# A nanobody against a Micromonospora sigma factor

The surface this nanobody covers is mostly helical, with a loop at the end of the target chain, and it mixes acidic, basic and hydrophobic side chains. It belongs to a sigma factor from Micromonospora, of which this sequence may be a single domain. All structures and binding effects here are computed predictions, not measurements, and may be mistaken.

Target: MDGAEPAFEEFVRARWTSPVRYGYVLTGSPHDAADLAQEALARLGSAWPRVVRRDNPDAYVRTTMARLHISW

Starting nanobody: QVQLVETGGGSVQAGDSLTLSCAASERIDSFLVLGWYRQVPGKEREPVAALRVLSGKTNYADSVEGRFTISRDNAKNTMYLRMSSLKPEDTAVYYCAAIADGYSGPGFDYWGQGTQVTVSS

Structure prediction before any mutation:
């Protein structure tokens, strides 16, 4: 389904700075914050059809980042 | 429900190497984080190593850095902890653990039953 891919890309363009700021709150490091946000957004991309239909993409990203961060 | 099973524990001498395996009942590449913890009786379980599945980024406890390596083999549905230059202080029960997508909580979602590692002087 072609429409899902453009919608995800639009979401990322519009909102990518928000997860990076959240990542900085979690890690205290700009580099680690960017890495964390990038991994969470990649996960959202794979889950996009499910998440956009049944969940809140912003909440999914924040929850994923928090769970990735718990690893240390 | 996800099941994790550790193997490879045993008794070795200080300076030896040992590799632990953890087989998963689901695809290992579907997890967010894979990890190893250890516990000495009477103490709290402590982190040893963690691997972020998508990025491949790893973290290690200071006490094992440079000696232990976490890895995985997606085809075998298995994660590993390669332990080298073992010390008596590494004696513990070792647990593998995983964080799955779709769960929200403060810890690892799944844990193995543990495997004993004993390192003698």
């Amino acid at each position: 389904m072609d429409g899902a891919e453009p919608a995800f890309e639009e979401f990322v363009r519009a909102r990518w700075t928000s997860p990076v700021r959240y990542g900085y709150v979690l890690t205290g490091s700009p580099h680690d914050a960017a890495d964390l946000a990038q991994e969470a957004l990649a996960r959202l991309g794979s889950a996009w059809p499910r998440v956009v239909r049944r969940d809140n993409p912003d909440a999914y990203v924040r929850t994923t980042m928090a769970r990735l961060h718990i690893s240390w | 429900q996800v099941q994790l099973v550790e193997t490879g524990g045993g008794s070795v001498q200080a300076g030896d190497s040992l590799t632990l395996s953890c087989a998963a009942s689901e695809r290992i590449d579907s997890f967010l984080v894979l990890g190893w913890y250890r516990q000495v009786p009477g103490k709290e379980r402590e982190p040893v190593a963690a691997l972020r599945v998508l990025s491949g980024k790893t973290n290690y406890a200071d006490s094992v850095e440079g000696r232990f390596t976490i890895s995985r083999d997606n085809a075998k549905n298995t994660m590993y902890l390669r332990m080298s230059s073992l010390k008596p202080e590494d004696t513990a029960v070792y647990y593998c653990a995983a964080i799955a997508d779709g769960y929200s909580g403060p810890g690892f979602d799944y844990w193995g039953q543990g495997t004993q590692v004993t390192v003698s002087s």

Numbering is sequential along each chain and follows no antibody scheme. At the start, the binder's CDR1 lies against target Arg43, Thr64, Leu68 and Ser71. CDR2 reaches target Glu39 and, with the framework, covers Trp72, while CDR3 meets target Arg50, Tyr60 and Arg67. Each round is compared with the working design, the best one so far.

## Round 1: D109Y

D109Y, in CDR3, leaves the ranking about where it is. Binder Asp109 forms a salt bridge with target Arg67, whereas tyrosine finds no steady partner. Elsewhere, binder Asp101 gains a backbone hydrogen bond to Arg67, and binder Lys57 loses its bridge to target Asp32. The Asp109 bridge seems dispensable, but the change is not kept.

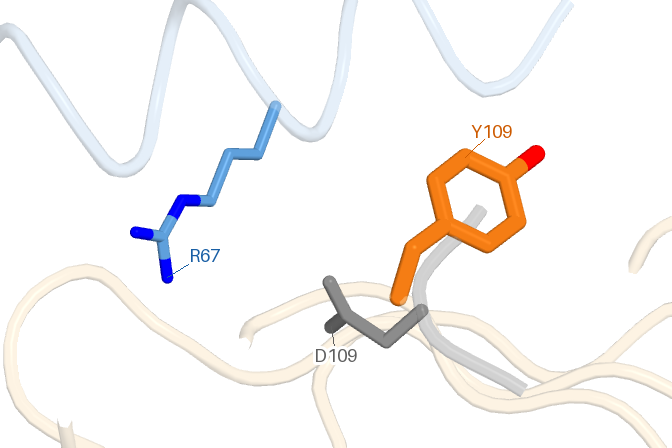
D109Y beside target Arg67, with the old side chain gray, the new one orange and the target blue. Each close-up shows one of several predicted models, with close polar atoms joined by dashes; the text counts only contacts that most of the models share.

## Round 2: S55D

S55D, in CDR2, is expected to reduce affinity. Binder Ser55 hydrogen-bonds to target Glu39; with aspartate, the complex cannot be placed reliably. Repulsion between neighbouring carboxylates is a likely cause, and serine stays.

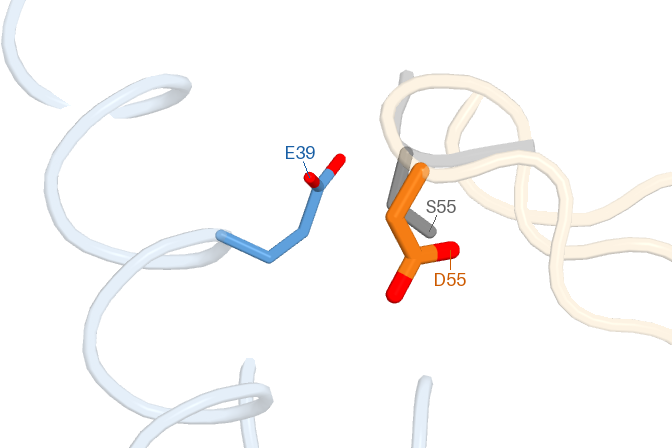
S55D near target Glu39.

## Round 3: L54F

With L54F, also in CDR2, the modelled interaction is essentially unchanged. Binder Leu54 rests against target Glu39, Ala42 and Arg43, while phenylalanine retains only Ala42. Binder Val33 also loses touch with target Leu68, and binder Ala100 loses its backbone hydrogen bond to target Arg67. These losses do not explain the level outcome. Leucine remains.

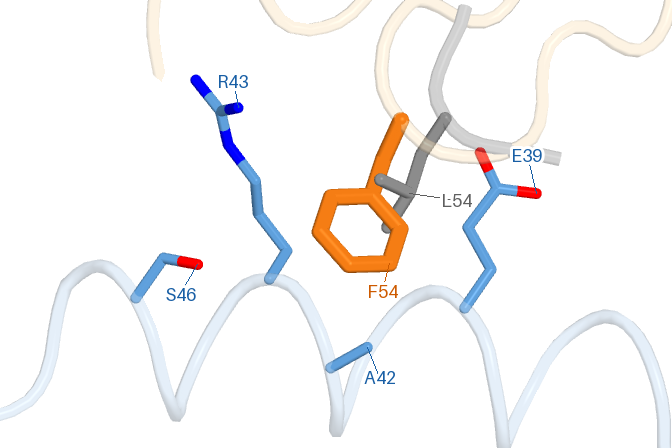
L54F with target Glu39, Ala42, Arg43 and Ser46.

## Round 4: S55R and G105Y

S55R in CDR2 and G105Y in CDR3 together rank about level with the working design. Binder Arg55 trades serine's hydrogen bond for a salt bridge to target Asp35, a hydrogen bond to Gln38 and packing against Glu39. Binder Tyr105 makes a backbone hydrogen bond to target Arg67, which glycine only grazes. A positive charge looks suited to this acidic patch, yet the extra contacts bring no net gain, and neither change is kept.

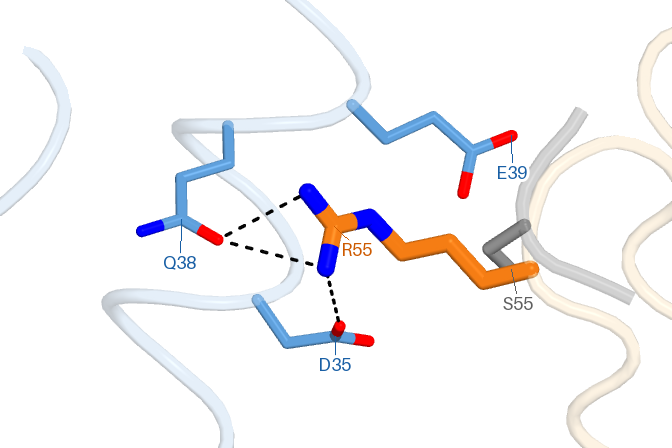
S55R with target Asp35, Gln38 and Glu39.

## Round 5: R52T and S55A

The CDR2 pair R52T and S55A comes out behind in the prediction. Binder Arg52 lies along target Glu39 and Leu68, and Ser55 bonds to Glu39. Threonine lacks arginine's reach and charge, alanine lacks a hydroxyl, and the resulting pose is uncertain. Either change could be responsible; both are dropped.

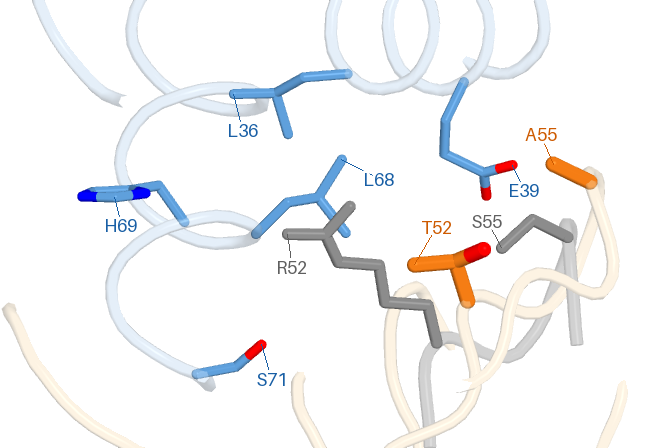
R52T and S55A with target Leu36, Glu39, Leu68, His69 and Ser71.

## Round 6: G102P

G102P, in CDR3, is expected to enhance affinity. Binder Gly102 only brushes target Arg67, but proline nestles against target Tyr60, Thr63 and Thr64. Its ring plausibly fills a shallow hollow while stiffening the loop. Binder Leu32 gains contact with target Leu68, and binder Ser30 gains a backbone hydrogen bond to target Arg43, although Ala100 loses its own to Arg67. Pro102 joins the working design.

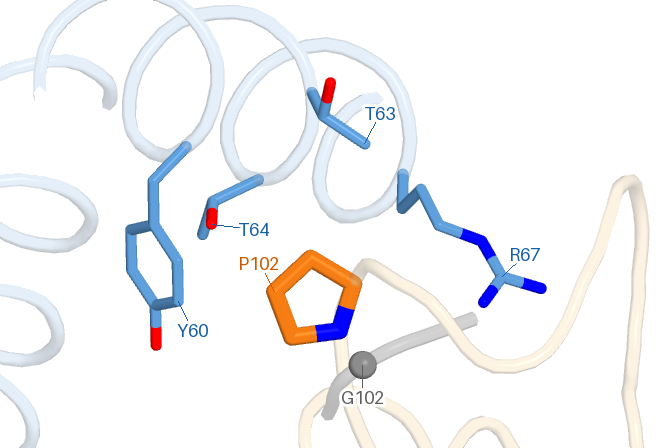
G102P with target Tyr60, Thr63, Thr64 and Arg67.

## Round 7: L32W

The modelled interaction gets much weaker with L32W, in CDR1. Binder Leu32 sits against target Arg43 and Leu68, and tryptophan yields no trustworthy pose. Its double ring is probably too large for the space between them, so leucine stays.

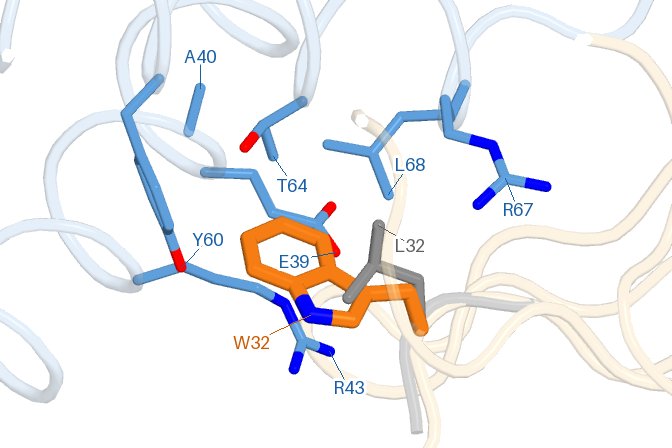
L32W laid onto the earlier design's pose, with target Arg43, Thr64, Arg67 and Leu68.

## Round 8: R52G

R52G, in CDR2, ranks far worse and is discarded. Binder Arg52 now both packs against target Leu68 and hydrogen-bonds to its backbone. Glycine has no side chain for either job, and the prediction cannot settle on a binding arrangement. With no second change involved, this points to Arg52 as an anchor.

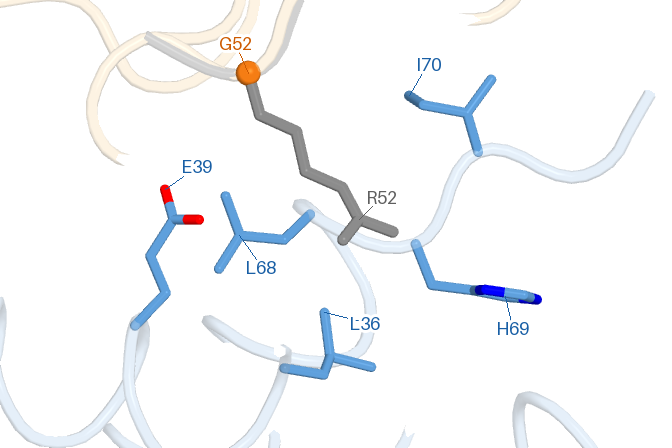
R52G laid onto the earlier design's pose, with target Leu36, Glu39 and Leu68.

## Round 9: L32I

L32I ranks worse. Binder Leu32's fit against target Arg43 and Leu68 gives way to an uncertain pose. Isoleucine has the same volume but branches closer to the backbone, which suggests that shape matters here as well as size. Leucine is retained.

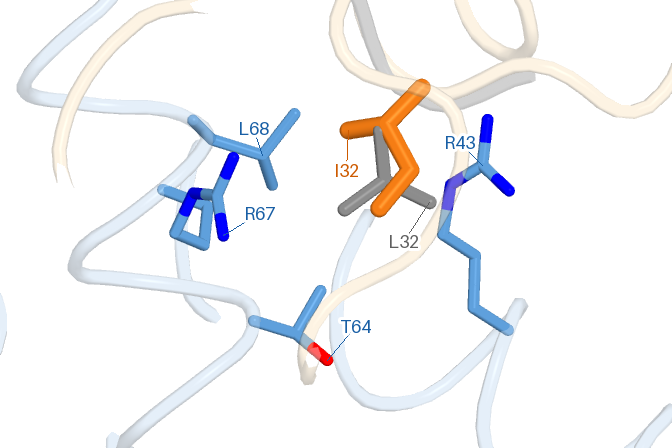
L32I with target Arg43, Thr64, Arg67 and Leu68.

## Round 10: P102F and F108W

Together, P102F and F108W in CDR3 are expected to reduce affinity. Binder Pro102 fits against target Tyr60, Thr63 and Thr64, while Phe108 skims Arg67 and Ile70. The bulkier pair has no dependable placement. Crowding or a looser loop could be the reason, but the two changes cannot be separated, and neither is kept.

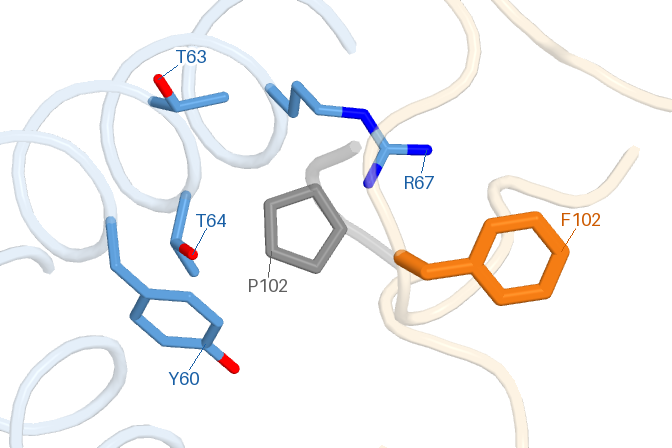
P102F with target Tyr60, Thr63, Thr64 and Arg67.

## Round 11: S55N

S55N makes little difference to the prediction. Binder Asn55 hydrogen-bonds to target Glu39 just as serine does, and binder Arg52 swaps its bond to the target Leu68 backbone for salt bridges with Asp35 and Glu39. Asparagine resembles aspartate without the charge, which supports repulsion as the problem in round 2. Serine stays.

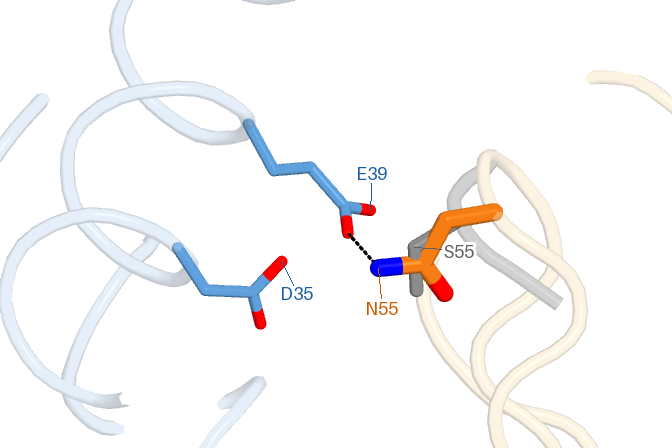
S55N with target Asp35 and Glu39.

## Round 12: L32F

L32F falls far behind in the prediction and is set aside. Where binder Leu32 tucks against target Arg43 and Leu68, phenylalanine leaves the complex poorly defined. Even a single flat, rigid ring appears to be more than this site accepts.

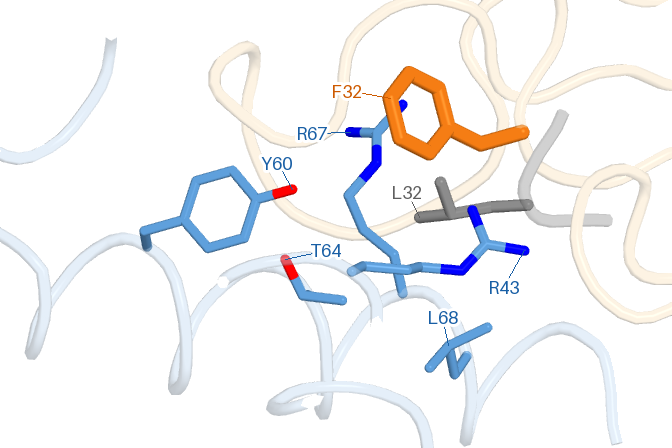
L32F with target Arg43, Tyr60, Thr64, Arg67 and Leu68.

## Round 13: L32Y and D109F

Combining L32Y in CDR1 with D109F in CDR3 makes the modelled interaction much weaker. Binder Leu32's packing with target Arg43 and Leu68 and Asp109's bridge to target Arg67 are replaced by no reliable pose at all. Earlier rounds tolerate a ring at 109 but not at 32, so Tyr32 is the likelier cause, though it is not tested alone. Both changes are dropped.

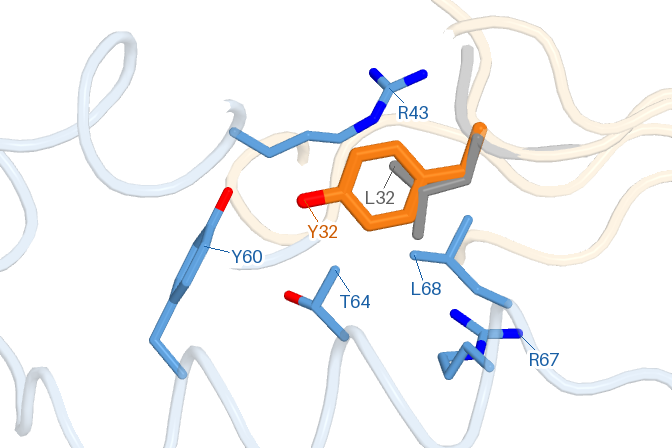
L32Y laid onto the earlier design's pose, with target Arg43, Tyr60, Thr64, Arg67 and Leu68.

## Round 14: V33Q

V33Q, in CDR1, is expected to enhance affinity greatly. Binder Val33 packs against target Leu68 and Ile70. Glutamine keeps the Leu68 packing and adds a hydrogen bond to that residue's backbone, probably satisfying a carbonyl left free at the helix end, which valine cannot do.

The neighbours shift too. Binder Arg52 gives up its bond to the same backbone and lies along target Glu39, binder Leu32 reaches target Arg67, and framework Pro47 meets target Ile70. Gln33 is carried forward.

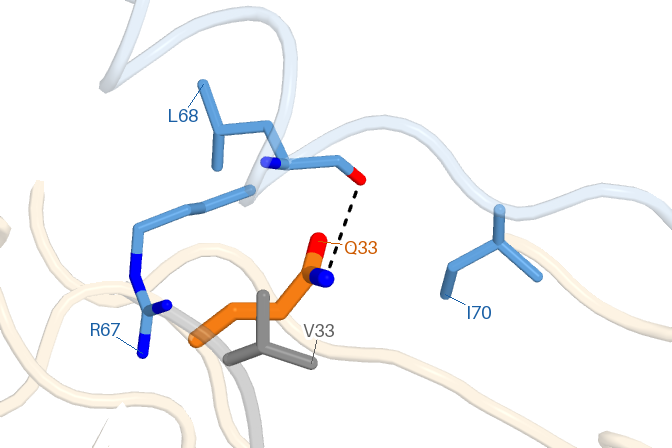
V33Q with target Arg67, Leu68 and Ile70.

## Round 15: R52K

R52K ranks far worse. Binder Lys52 still packs against target Glu39 and Leu68 but lacks arginine's salt bridge to Asp35. In CDR3, Pro102 loses contact with target Thr63 and Arg67, and Ala100 loses a backbone hydrogen bond to Arg67. Charge alone seems insufficient; arginine's longer reach and broad guanidinium group may be what the site needs. Arg52 remains.

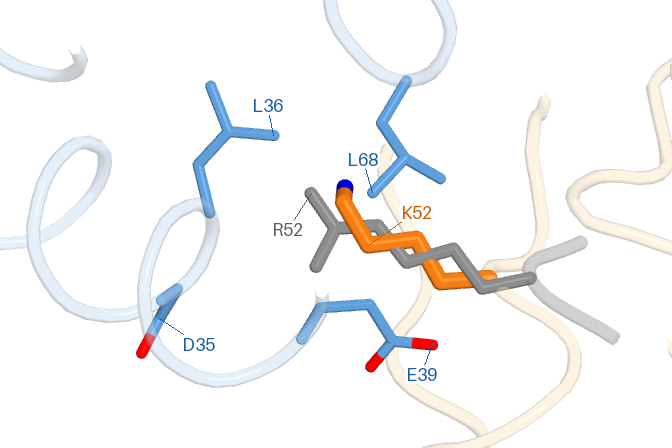
R52K with target Asp35, Leu36, Glu39 and Leu68.

## Round 16: Y103T and D109E

Y103T and D109E, both in CDR3, come out ahead in the prediction. Binder Tyr103 leans on target Asp55 and Tyr60; the smaller threonine keeps Tyr60 and hydrogen-bonds to target Arg50. Binder Glu109 loses aspartate's bridge to target Arg67 and has no stable partner, while binder Phe108 now packs against Arg67. The new hydrogen bond or the new packing may help, but neither change can be credited alone. Both enter the working design.

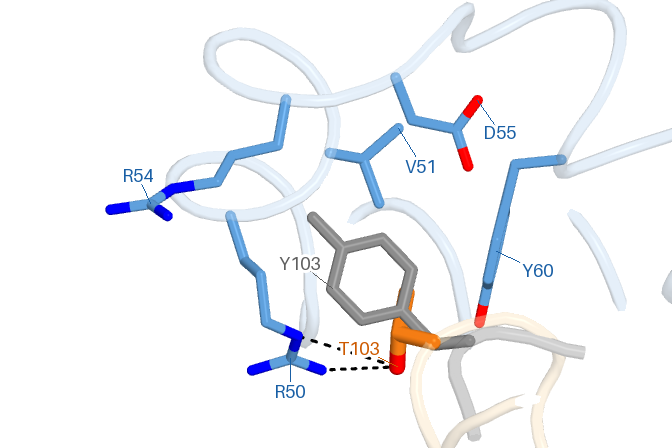
Y103T with target Arg50, Val51, Arg54, Asp55 and Tyr60.

## Round 17: L32M

With L32M, the modelled interaction gets weaker. Binder Met32 touches the same target residues as leucine: Arg43, Thr64, Arg67 and Leu68. However, neighbouring Phe31 loses its backbone hydrogen bond to Arg43. The flexible, unbranched methionine may hold CDR1 less precisely, and leucine is kept.

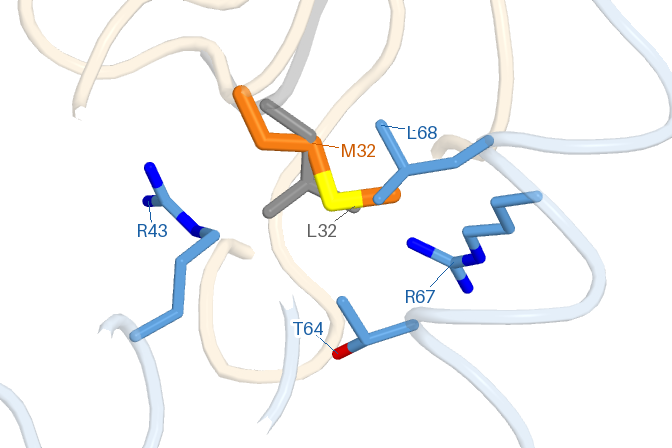
L32M with target Arg43, Thr64, Arg67 and Leu68.

## Round 18: T103Q

T103Q ranks about the same as the working design. Binder Gln103 keeps threonine's contact with target Tyr60, adds Val51, and hydrogen-bonds to target Asp55 instead of Arg50. One polar partner seems about as good as the other, and threonine stays.

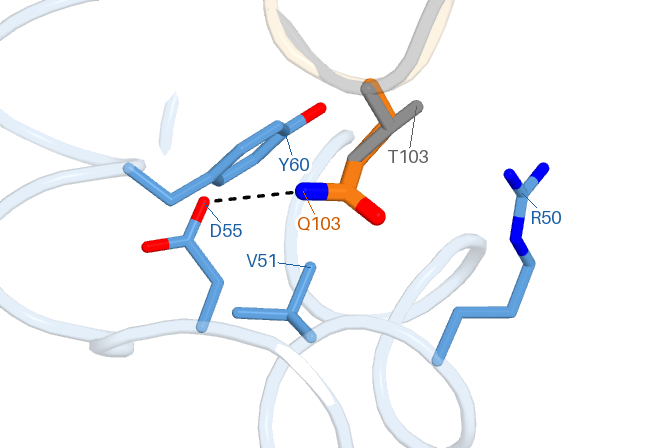
T103Q with target Arg50, Val51, Asp55 and Tyr60.

## The final design

The best design overall comes from round 16 and carries V33Q, G102P, Y103T and D109E. It ranks far better than the start, and its interface is predicted with confidence.

Final nanobody: QVQLVETGGGSVQAGDSLTLSCAASERIDSFLQLGWYRQVPGKEREPVAALRVLSGKTNYADSVEGRFTISRDNAKNTMYLRMSSLKPEDTAVYYCAAIADPTSGPGFEYWGQGTQVTVSS

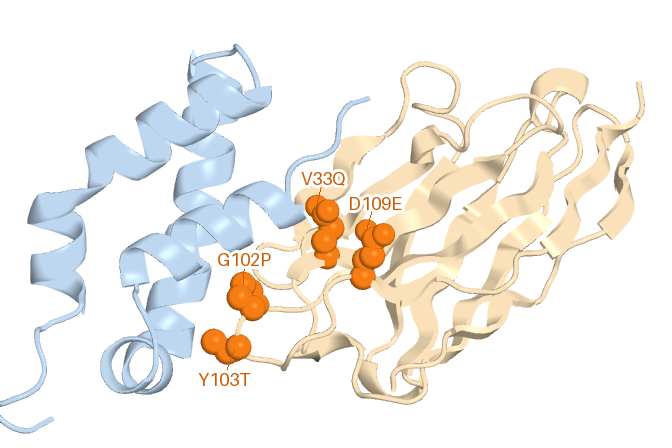
The final complex, with the target pale blue, the binder pale orange and side chains that differ from the start as orange spheres.

## What this target wants from a binder

Around target Arg43, Thr64, Arg67 and Leu68, the predictions favor leucine at binder position 32. Aromatic rings fare far worse, and even isoleucine and methionine fall short. Next door, they favor Gln33, which both packs against target Leu68 and bonds to its backbone.

At the acidic patch of target Asp35 and Glu39, they favor arginine at binder position 52, where lysine is no substitute and shorter side chains also rank worse. Binder position 55 suits a hydrogen-bond donor such as serine or asparagine; a negative charge there is best avoided.

Against target Tyr60, Thr63 and Thr64, they favor a compact proline at binder position 102, followed by a polar threonine or glutamine at 103. The salt bridge from binder position 109 to target Arg67 appears optional. Binder Pro47, Ala50, Asn59 and Ala61 cover target Trp72, and binder Asp101 engages target Arg43 and Tyr60, but their importance is untested. Across this surface, the predictions favor close shape matching and well-placed hydrogen bonds over added aromatic bulk.